A phenylalanine on a helix of thioredoxin domain-containing protein 17 from Parachela was the landmark of this binding site, its aromatic ring sharing the surface with a tryptophan and several charged side chains. That protein was the target for a helical minibinder of 71 residues. All structures and binding effects described here were computed, and it would take experiments to confirm them.

Target sequence: MTLDGTSESPSHQVHSHHSAMASPTHLHKASSVFEFRAWGQECHSRIPKFFGYFYGNEDPTTGRSWCPDCVIAEPIIKEALKHAPDGTQMIRTAVGNRDEWKNPENEWRRELKLKCIPTLIKFVEGREVDRLEELDCASPDRVSEFLQDC

Starting binder: VSDEEEEGGRFGLLRAIRNYRRVRRAAEEEGIEAAERIAREFLATVRSPRFARFYRKEFERLLEEARRAAQ

Folding the sequences together gives this model.
């Protein structure tokens, strides 16, 4: 199953392979704290649980983040999402280019106490309840368990 | 269709995000008075009390940061 906003598997209904064709996952993109909070309101109104994934901006030409750890984590997060529970909600959040991230007054460092990237945060009832940081985001088992944990 | 449903949908949130960016840009390029006007005009269009409260709080935070930066 394609993700929200991607190419439709313009064909729909079929054998089961099923594939494990994914249940709907609600993905949003944010590039500011306001955008993150706005999408968080929409996620909360559906089910009061969602994840934020925070990474360094991707080069529009290559698609790669300037942050090497984020480059490693990205495919791991993507794969784990395929097996996450139905209705899983995630806000993919670009925290800035390298210079913006290195600035100690970066809004993400202030507003979410973000210390490092990549970081994955679980929100329940509008509050952060847990996070995975850096090398933990490069562990498929840790990421998969984190996305499946209630 | 209720105001909550319209303003909480993808279109309504994208409109709010666009106006937030307009306010930030105005504060940087035109000055704080222009930014305050744009914020006020957008907030006047928000019918849902819940979203009006949320956006008002967020836009005021943005404007406070802009005022400090102007000093």
């Amino acid at each position: 199953m394609t993700l929200d906003g991607t190419s439709e598997s313009p064909s729909h209904q079929v054998h089961s392979h099923h594939s494990a064709m994914a249940s709907p996952t609600h993905l949003h993109k944010a590039s500011s704290v306001f955008e993150f909070r706005a999408w968080g309101q929409e996620c909360h109104s559906r089910i009061p649980k969602f994840f934020g994934y925070f990474y360094g901006n991707e080069d529009p030409t290559t698609g790669r983040s300037w942050c090497p750890d984020c480059v490693i984590a990205e495919p791991i997060i993507k794969e784990a999402l395929k097996h996450a529970p139905d209705g899983t909600q995630m806000i993919r959040t670009a925290v800035g280019n390298r210079d913006e991230w290195k600035n100690p007054e970066n809004e993400w460092r202030r507003e979410l106490k973000l210390k490092c990237i990549p970081t994955l945060i679980k929100f329940v009832e509008g509050r952060e309840v847990d996070r995975l940081e850096e090398l933990d985001c490069a562990s498929p088992d840790r990421v998969s368990e984190f996305l499946q944990d209630c | 269709v209720s105001d909550e449903e319209e303003e909480g949908g993808r279109f309504g949130l994208l409109r709010a995000i666009r106006n937030y960016r307009r306010v930030r840009r105005a504060a940087e390029e035109e000055g704080i008075e222009a930014a305050e006007r744009i914020a006020r005009e957008f907030l006047a269009t928000v019918r849902s009390p819940r979203f009006a409260r949320f956006y008002r709080k967020e836009f005021e935070r943005l404007l406070e940061e802009a005022r400090r930066a102007a000093q």

In the starting model, the target's phenylalanine, F34, was surrounded by I17 and Y20 from binder helix 2 and by Y55, E58 and F59 from binder helix 4. Helix 2 also covered the target's W39, while helix 4 ran past its R37 and Q41. Each variant below carried one or more swaps in the binder, made on the best design so far and compared with it.

## Variant 1: I17Y and R21H

Per the model, I17Y with R21H probably impaired recognition of the target. Both positions lay on helix 2, where I17 had nestled against the target's F34, E35 and W39, and R21 had formed a salt bridge with E35. The variant could not be placed reliably on the target, so its new contacts were unknown. A bulky tyrosine may have crowded the site, and a mostly neutral histidine would be a poor partner for glutamate, but the two effects could not be separated. Neither swap was kept.

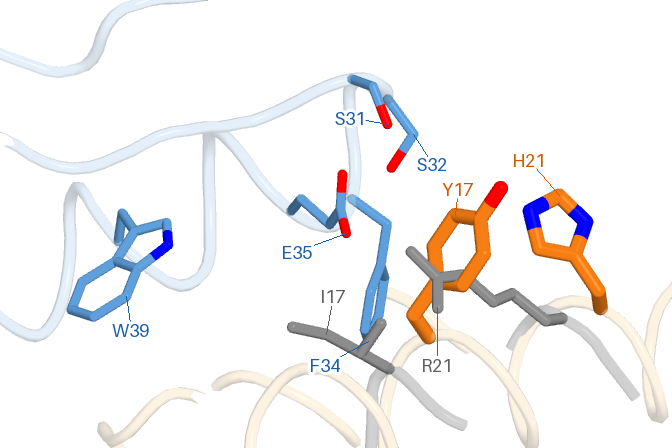
I17Y and R21H near target residues F34, E35 and W39, with old side chains in gray, new ones in orange and target residues in blue. Throughout, dashed lines are the polar contacts of just the one model drawn; the text goes by what most predictions agree on, which may be fewer bonds.

## Variant 2: R61Q

The predicted grip of the R61Q variant on the target neither tightened nor loosened. On helix 4, R61 had made a salt bridge with the target's E111 while sitting close to the like charges of its R37 and R110. A neutral glutamine would remove attraction and repulsion together, which may have evened out, although there was no dependable pose to check this against. The starting design stayed in place.

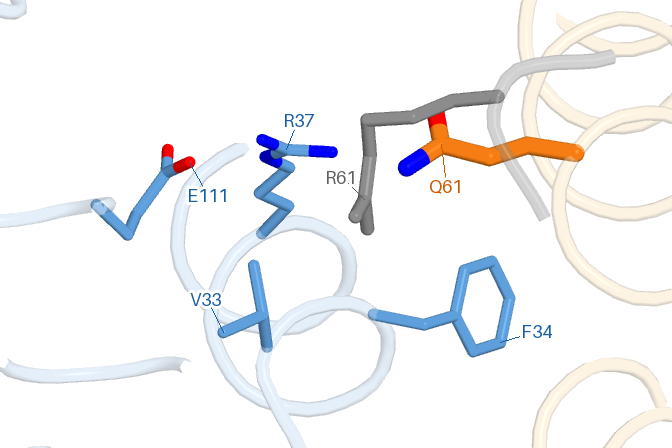
R61Q beside target residues F34, R37 and E111.

## Variant 3: Y20D, R21I, Y55F and R61K

The binder with Y20D, R21I, Y55F and R61K was predicted to underperform the best design so far. Both tyrosines had rested against the target's F34, and R21 had paired with its E35. Y55F preserved a ring and R61K a charge, whereas Y20D gave up a ring and R21I a charge. The latter pair seemed the likelier cause, but no swap was isolated and the binding geometry was uncertain. The set was dropped.

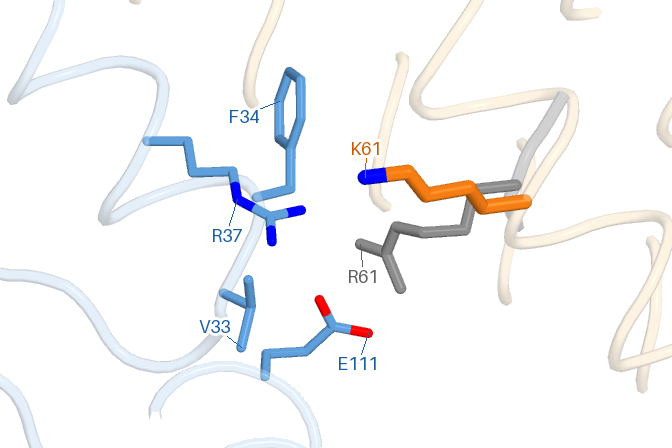
R61K near target residues R37 and E111, with the variant laid onto the earlier design's pose.

## Variant 4: E58L

After E58L, the modelled interface was plausibly less stable. E58 on helix 4 had done double duty, lying against the target's F34 and forming a salt bridge with its R37. Leucine offered a nonpolar surface but no negative charge, so losing the salt bridge was a reasonable explanation, though no trustworthy pose emerged. Glutamate was retained.

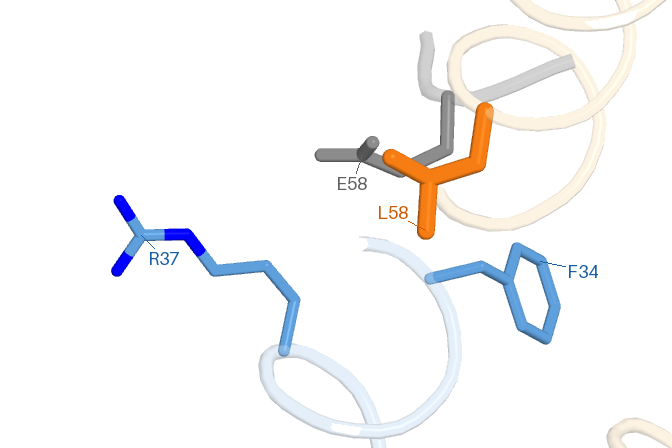
E58L alongside target residues F34 and R37.

## Variant 5: R61W

According to the model, R61W probably weakened recognition of the target. The swap removed the arginine that had bridged to the target's E111 near R37 and R110, and left the binder without a well-defined placement. Because glutamine had been tolerated here, loss of charge alone was an unlikely cause. The large, rigid indole may have fitted poorly among these charged neighbours, and it was not adopted.

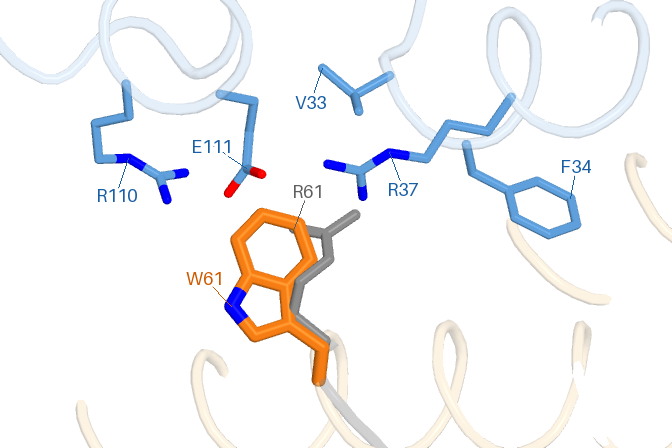
R61W near target residues R37, R110 and E111, with the variant laid onto the earlier design's pose.

## Variant 6: R10M, L14R, Y55K and E58I

With R10M, L14R, Y55K and E58I, the binder's computed grip loosened. R10 and L14 on helix 2 had leaned on the target's W39, while Y55 and E58 had flanked its F34, with E58 also bridging to its R37. The new contacts could not be established. Putting positive charges where leucine and tyrosine had packed may have been costly, as may losing the salt bridge. None of these swaps went forward.

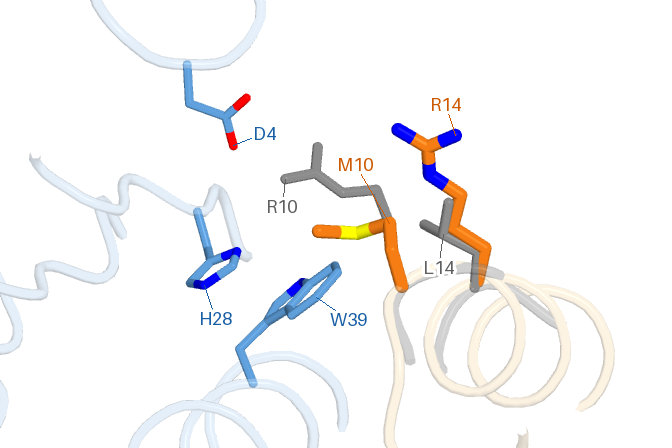
R10M and L14R near target residues H28 and W39, with the variant laid onto the earlier design's pose.

## Variant 7: F51W

The binder with F51W was predicted to outbind the best design so far. F51 on helix 4 had only grazed the target's Q41, whereas W51 settled against both Q41 and E42. Glutamine and glutamate carry methylene groups beneath their polar tips, and the larger ring probably reached surface that phenylalanine had left uncovered. Here, extra bulk had gone to a position that was making little contact. F51W was carried forward.

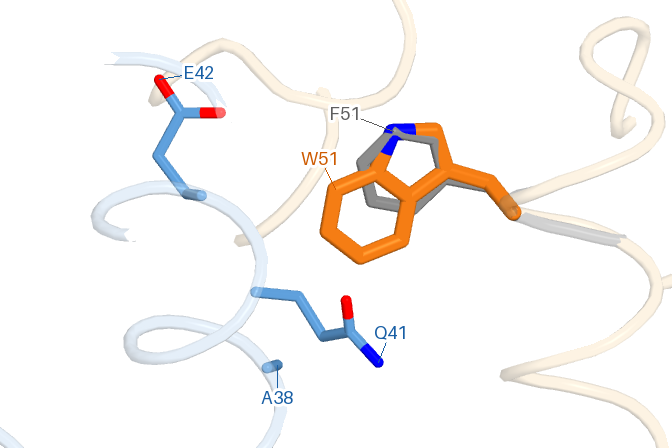
F51W beside target residues A38, Q41 and E42, with the old binder laid onto the new pose.

## Variant 8: Y20V and Y55I

Following Y20V and Y55I, the predicted interface was plausibly far less stable. The two tyrosines had approached the target's F34 from different binder helices, and without them the model found no convincing arrangement. Valine and isoleucine are hydrophobic too, but they are shorter and lack a flat ring, which suggested that reach and shape mattered at one or both positions. The tyrosines stayed.

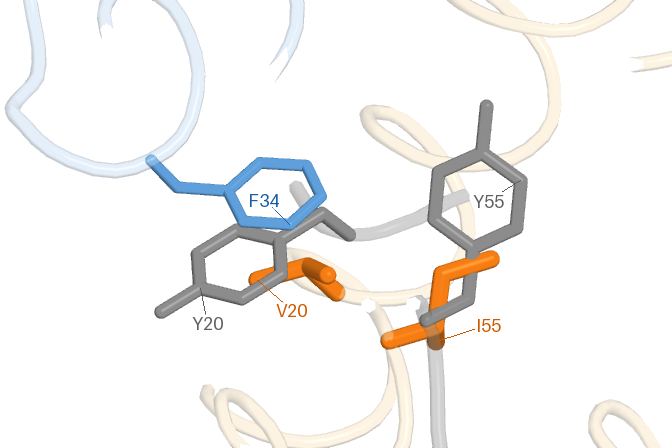
Y20V and Y55I around target residue F34.

## Variant 9: Y20L and R61D

Per the model, Y20L with R61D probably impaired recognition severely. In the best design so far, Y20 touched the target's F34, and R61 lay near its R37 but no longer bridged to its E111. An aspartate might have been expected to suit that nearby positive charge, yet no reliable pose showed such a pairing. Loss of the ring at binder position 20 fitted the earlier results, although a cost from R61D could not be excluded. Both swaps were discarded.

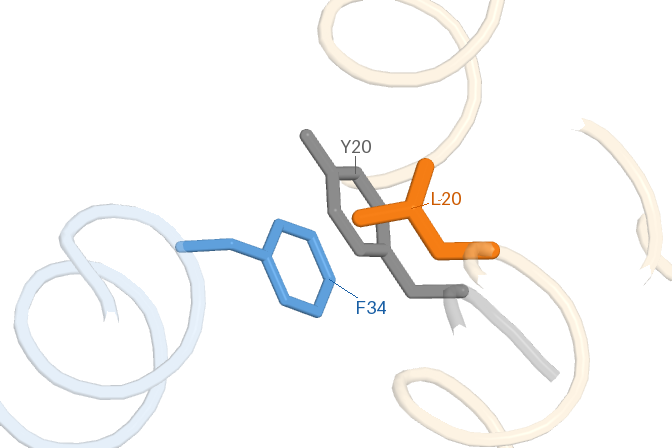
Y20L next to target residue F34.

## Variant 10: L14Q, Y20F, F54L and R61Q

The modelled grip of the variant with L14Q, Y20F, F54L and R61Q loosened sharply. L14 had no lasting target contact at this stage, and R61Q had earlier made little difference alone. Suspicion therefore fell on F54L, which removed a helix 4 ring lying across the target's R37, A38 and Q41, and on Y20F, which took the hydroxyl off a ring touching its F34. With the pose unresolved, neither could be singled out, and the whole set was left behind.

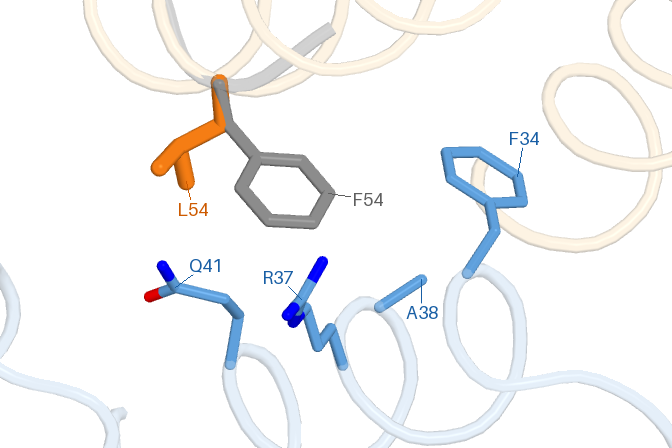
F54L near target residues R37, A38 and Q41, with the variant laid onto the earlier design's pose.

## Variant 11: L13I and R21K

The binder with L13I and R21K was predicted to outbind the best design so far by a wide margin. On helix 2, L13 had been touching the target's A38 and W39. I13 kept those contacts and also reached its E42, as leucine had in the starting model. Meanwhile, K21 only brushed the target's E35, where arginine had formed a salt bridge.

Isoleucine branches closer to the backbone than leucine and may have fitted this patch more snugly. Still, these modest contact changes did not explain the size of the gain, and neither swap was tested alone. Both were carried forward.

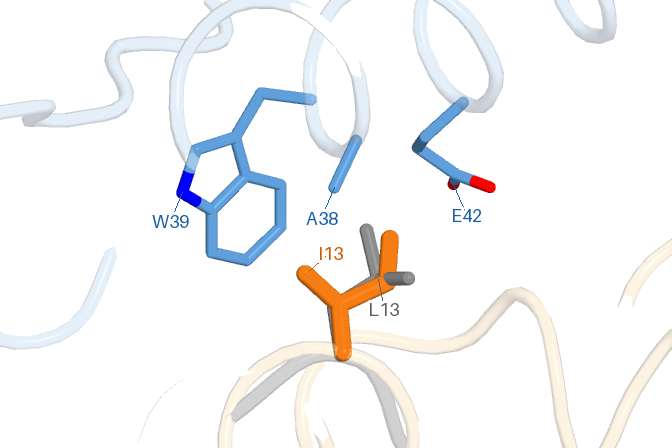
L13I beside target residues A38, W39 and E42.

## Variant 12: D3E, E7D, R10P and L14Q

After D3E, E7D, R10P and L14Q, the computed interface was plausibly more stable. The two helix 1 positions made no persistent target contact before or after. On helix 2, R10 and L14 had both been resting on the target's W39, which P10 and Q14 only skimmed.

The new contacts appeared elsewhere: the backbone of binder G9 formed a hydrogen bond to the target's E42, and binder A16 met its F34. Proline restricts the backbone and is often comfortable at the start of a helix, so it may have helped reseat this segment. The credit nevertheless belonged to the group, and all four swaps were kept.

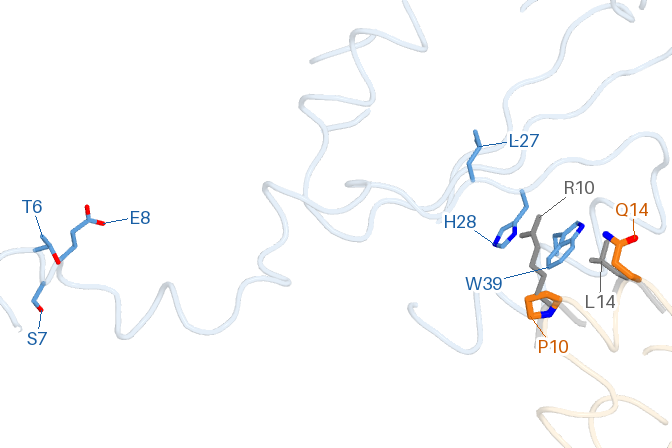
R10P and L14Q near target residues L27, H28 and W39.

## Variant 13: G8K

In the model, G8K probably impaired recognition of the target. This loop position made only glancing contact with the target's E42, whether it held glycine or lysine. Farther along the binder, P10 came to rest on the target's W39, while A16 lost contact with its F34. Glycine permits backbone angles that other residues resist, so replacing it may have altered the loop and shifted helix 2. G8 was retained.

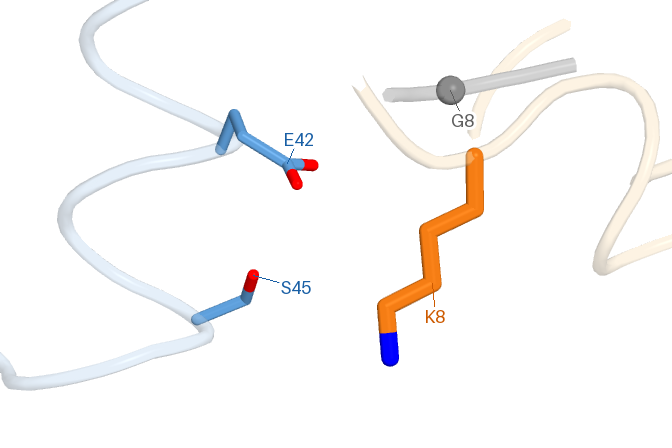
G8K near target residues E42 and S45.

## Variant 14: I17V, W51M, E58L and R61Y

The predicted grip of the variant with I17V, W51M, E58L and R61Y loosened greatly. V17 still touched the target's E35 but no longer its F34, and M51 held on to its Q41 but not E42. L58 lay against the target's F34, R37 and A38 without the former salt bridge. Y61 replaced an unfavorable charge pairing with a hydrogen bond to the target's R110 and packing against its E111.

Elsewhere, binder P10, Q14 and Y20 gained contacts with the target's E42, W39 and S32, respectively. However, binder G9 lost its hydrogen bond, A16 left the target's F34, and F54 left its R37. The added contacts apparently could not make up for those lost at the heart of the site, and the variant was set aside.

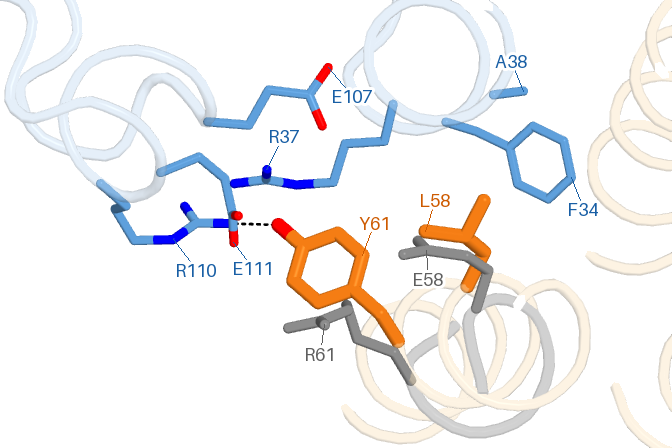
E58L and R61Y among target residues F34, R37, R110 and E111.

## Variant 15: I13Y

The binder with I13Y was predicted to fall far short of the best design so far. I13 had fitted against the target's A38, W39 and E42, whereas the tyrosine variant had no credible docked arrangement. Since leucine and isoleucine had both been accommodated, the space probably suited a compact aliphatic side chain and was too tight for a long ring. Isoleucine stayed.

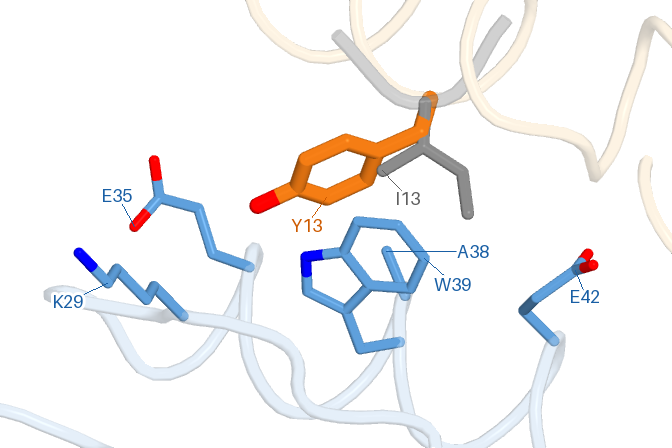
I13Y beside target residues A38, W39 and E42.

## Variant 16: K21A and F54W

With K21A and F54W, the modelled interface was plausibly much less stable. A21 gave up lysine's light touch on the target's E35. W54 kept the contacts with the target's R37, A38 and Q41 and added F34, but binder Y55 lost its own contact with that ring, and the hydrogen bond from binder G9 to the target's E42 disappeared. The indole may have pushed its neighbours out of position, though K21A could also have contributed. Neither swap was kept.

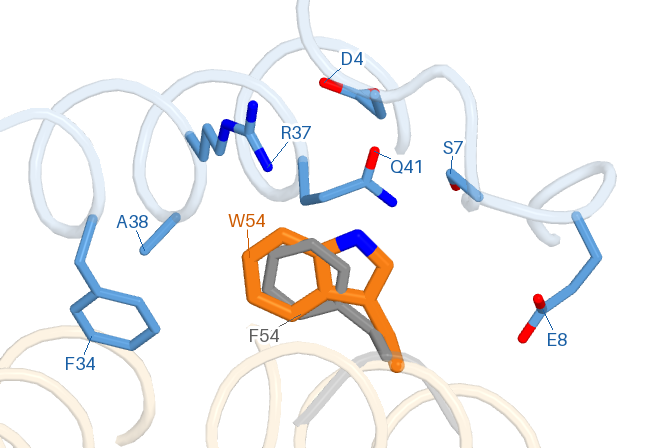
F54W near target residues F34, R37, A38 and Q41, with the old binder laid onto the new pose.

## The resulting design

The best design overall was variant 12, which was predicted to bind far better than the start and had a confidently modelled interface. It carried D3E, E7D, R10P, L13I, L14Q, R21K and F51W.

Final binder: VSEEEEDGGPFGIQRAIRNYKRVRRAAEEEGIEAAERIAREFLATVRSPRWARFYRKEFERLLEEARRAAQ

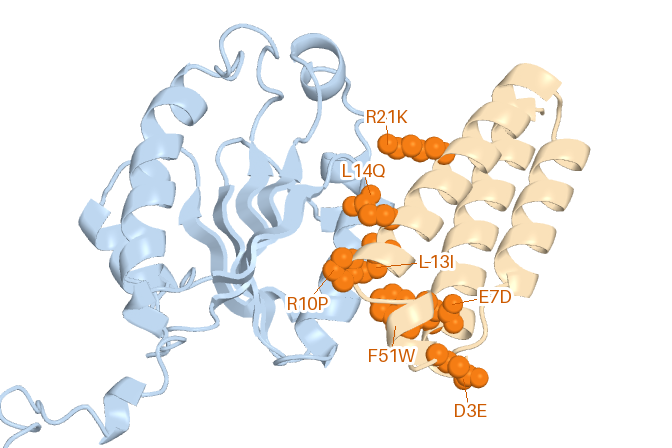
The whole final complex, with the target in pale blue, the binder in pale orange and side chains that differ from the start as orange spheres.

## What the target wanted from a binder

The predictions favored a largely nonpolar enclosure for the target's F34, built from binder A16 and I17 and the aromatic rings of Y20, Y55 and F59. Beside it, they favored glutamate at binder position 58, able both to touch that phenylalanine and to pair with the target's R37. Along the target's A38, W39, Q41 and E42, the preferred binder had a compact isoleucine at 13, a broad tryptophan at 51 and phenylalanine at 54. Hydrogen bonds from binder R50 to the target's Q41 and from the binder's G9 backbone to its partner E42 on the target completed the interface, with glycine preferred at loop position 8.

The predictions disfavored tyrosine at binder position 13, leucine at 58, tryptophan at 61 and lysine at 8, each tested alone. Combinations that removed the rings at 20 or 55, or resized the side chain at 54, also fared poorly, though the individual causes remained uncertain. Added bulk was favored where it reached uncovered target surface, while new contacts were a poor trade when they came at the expense of those around the target's F34 and E42.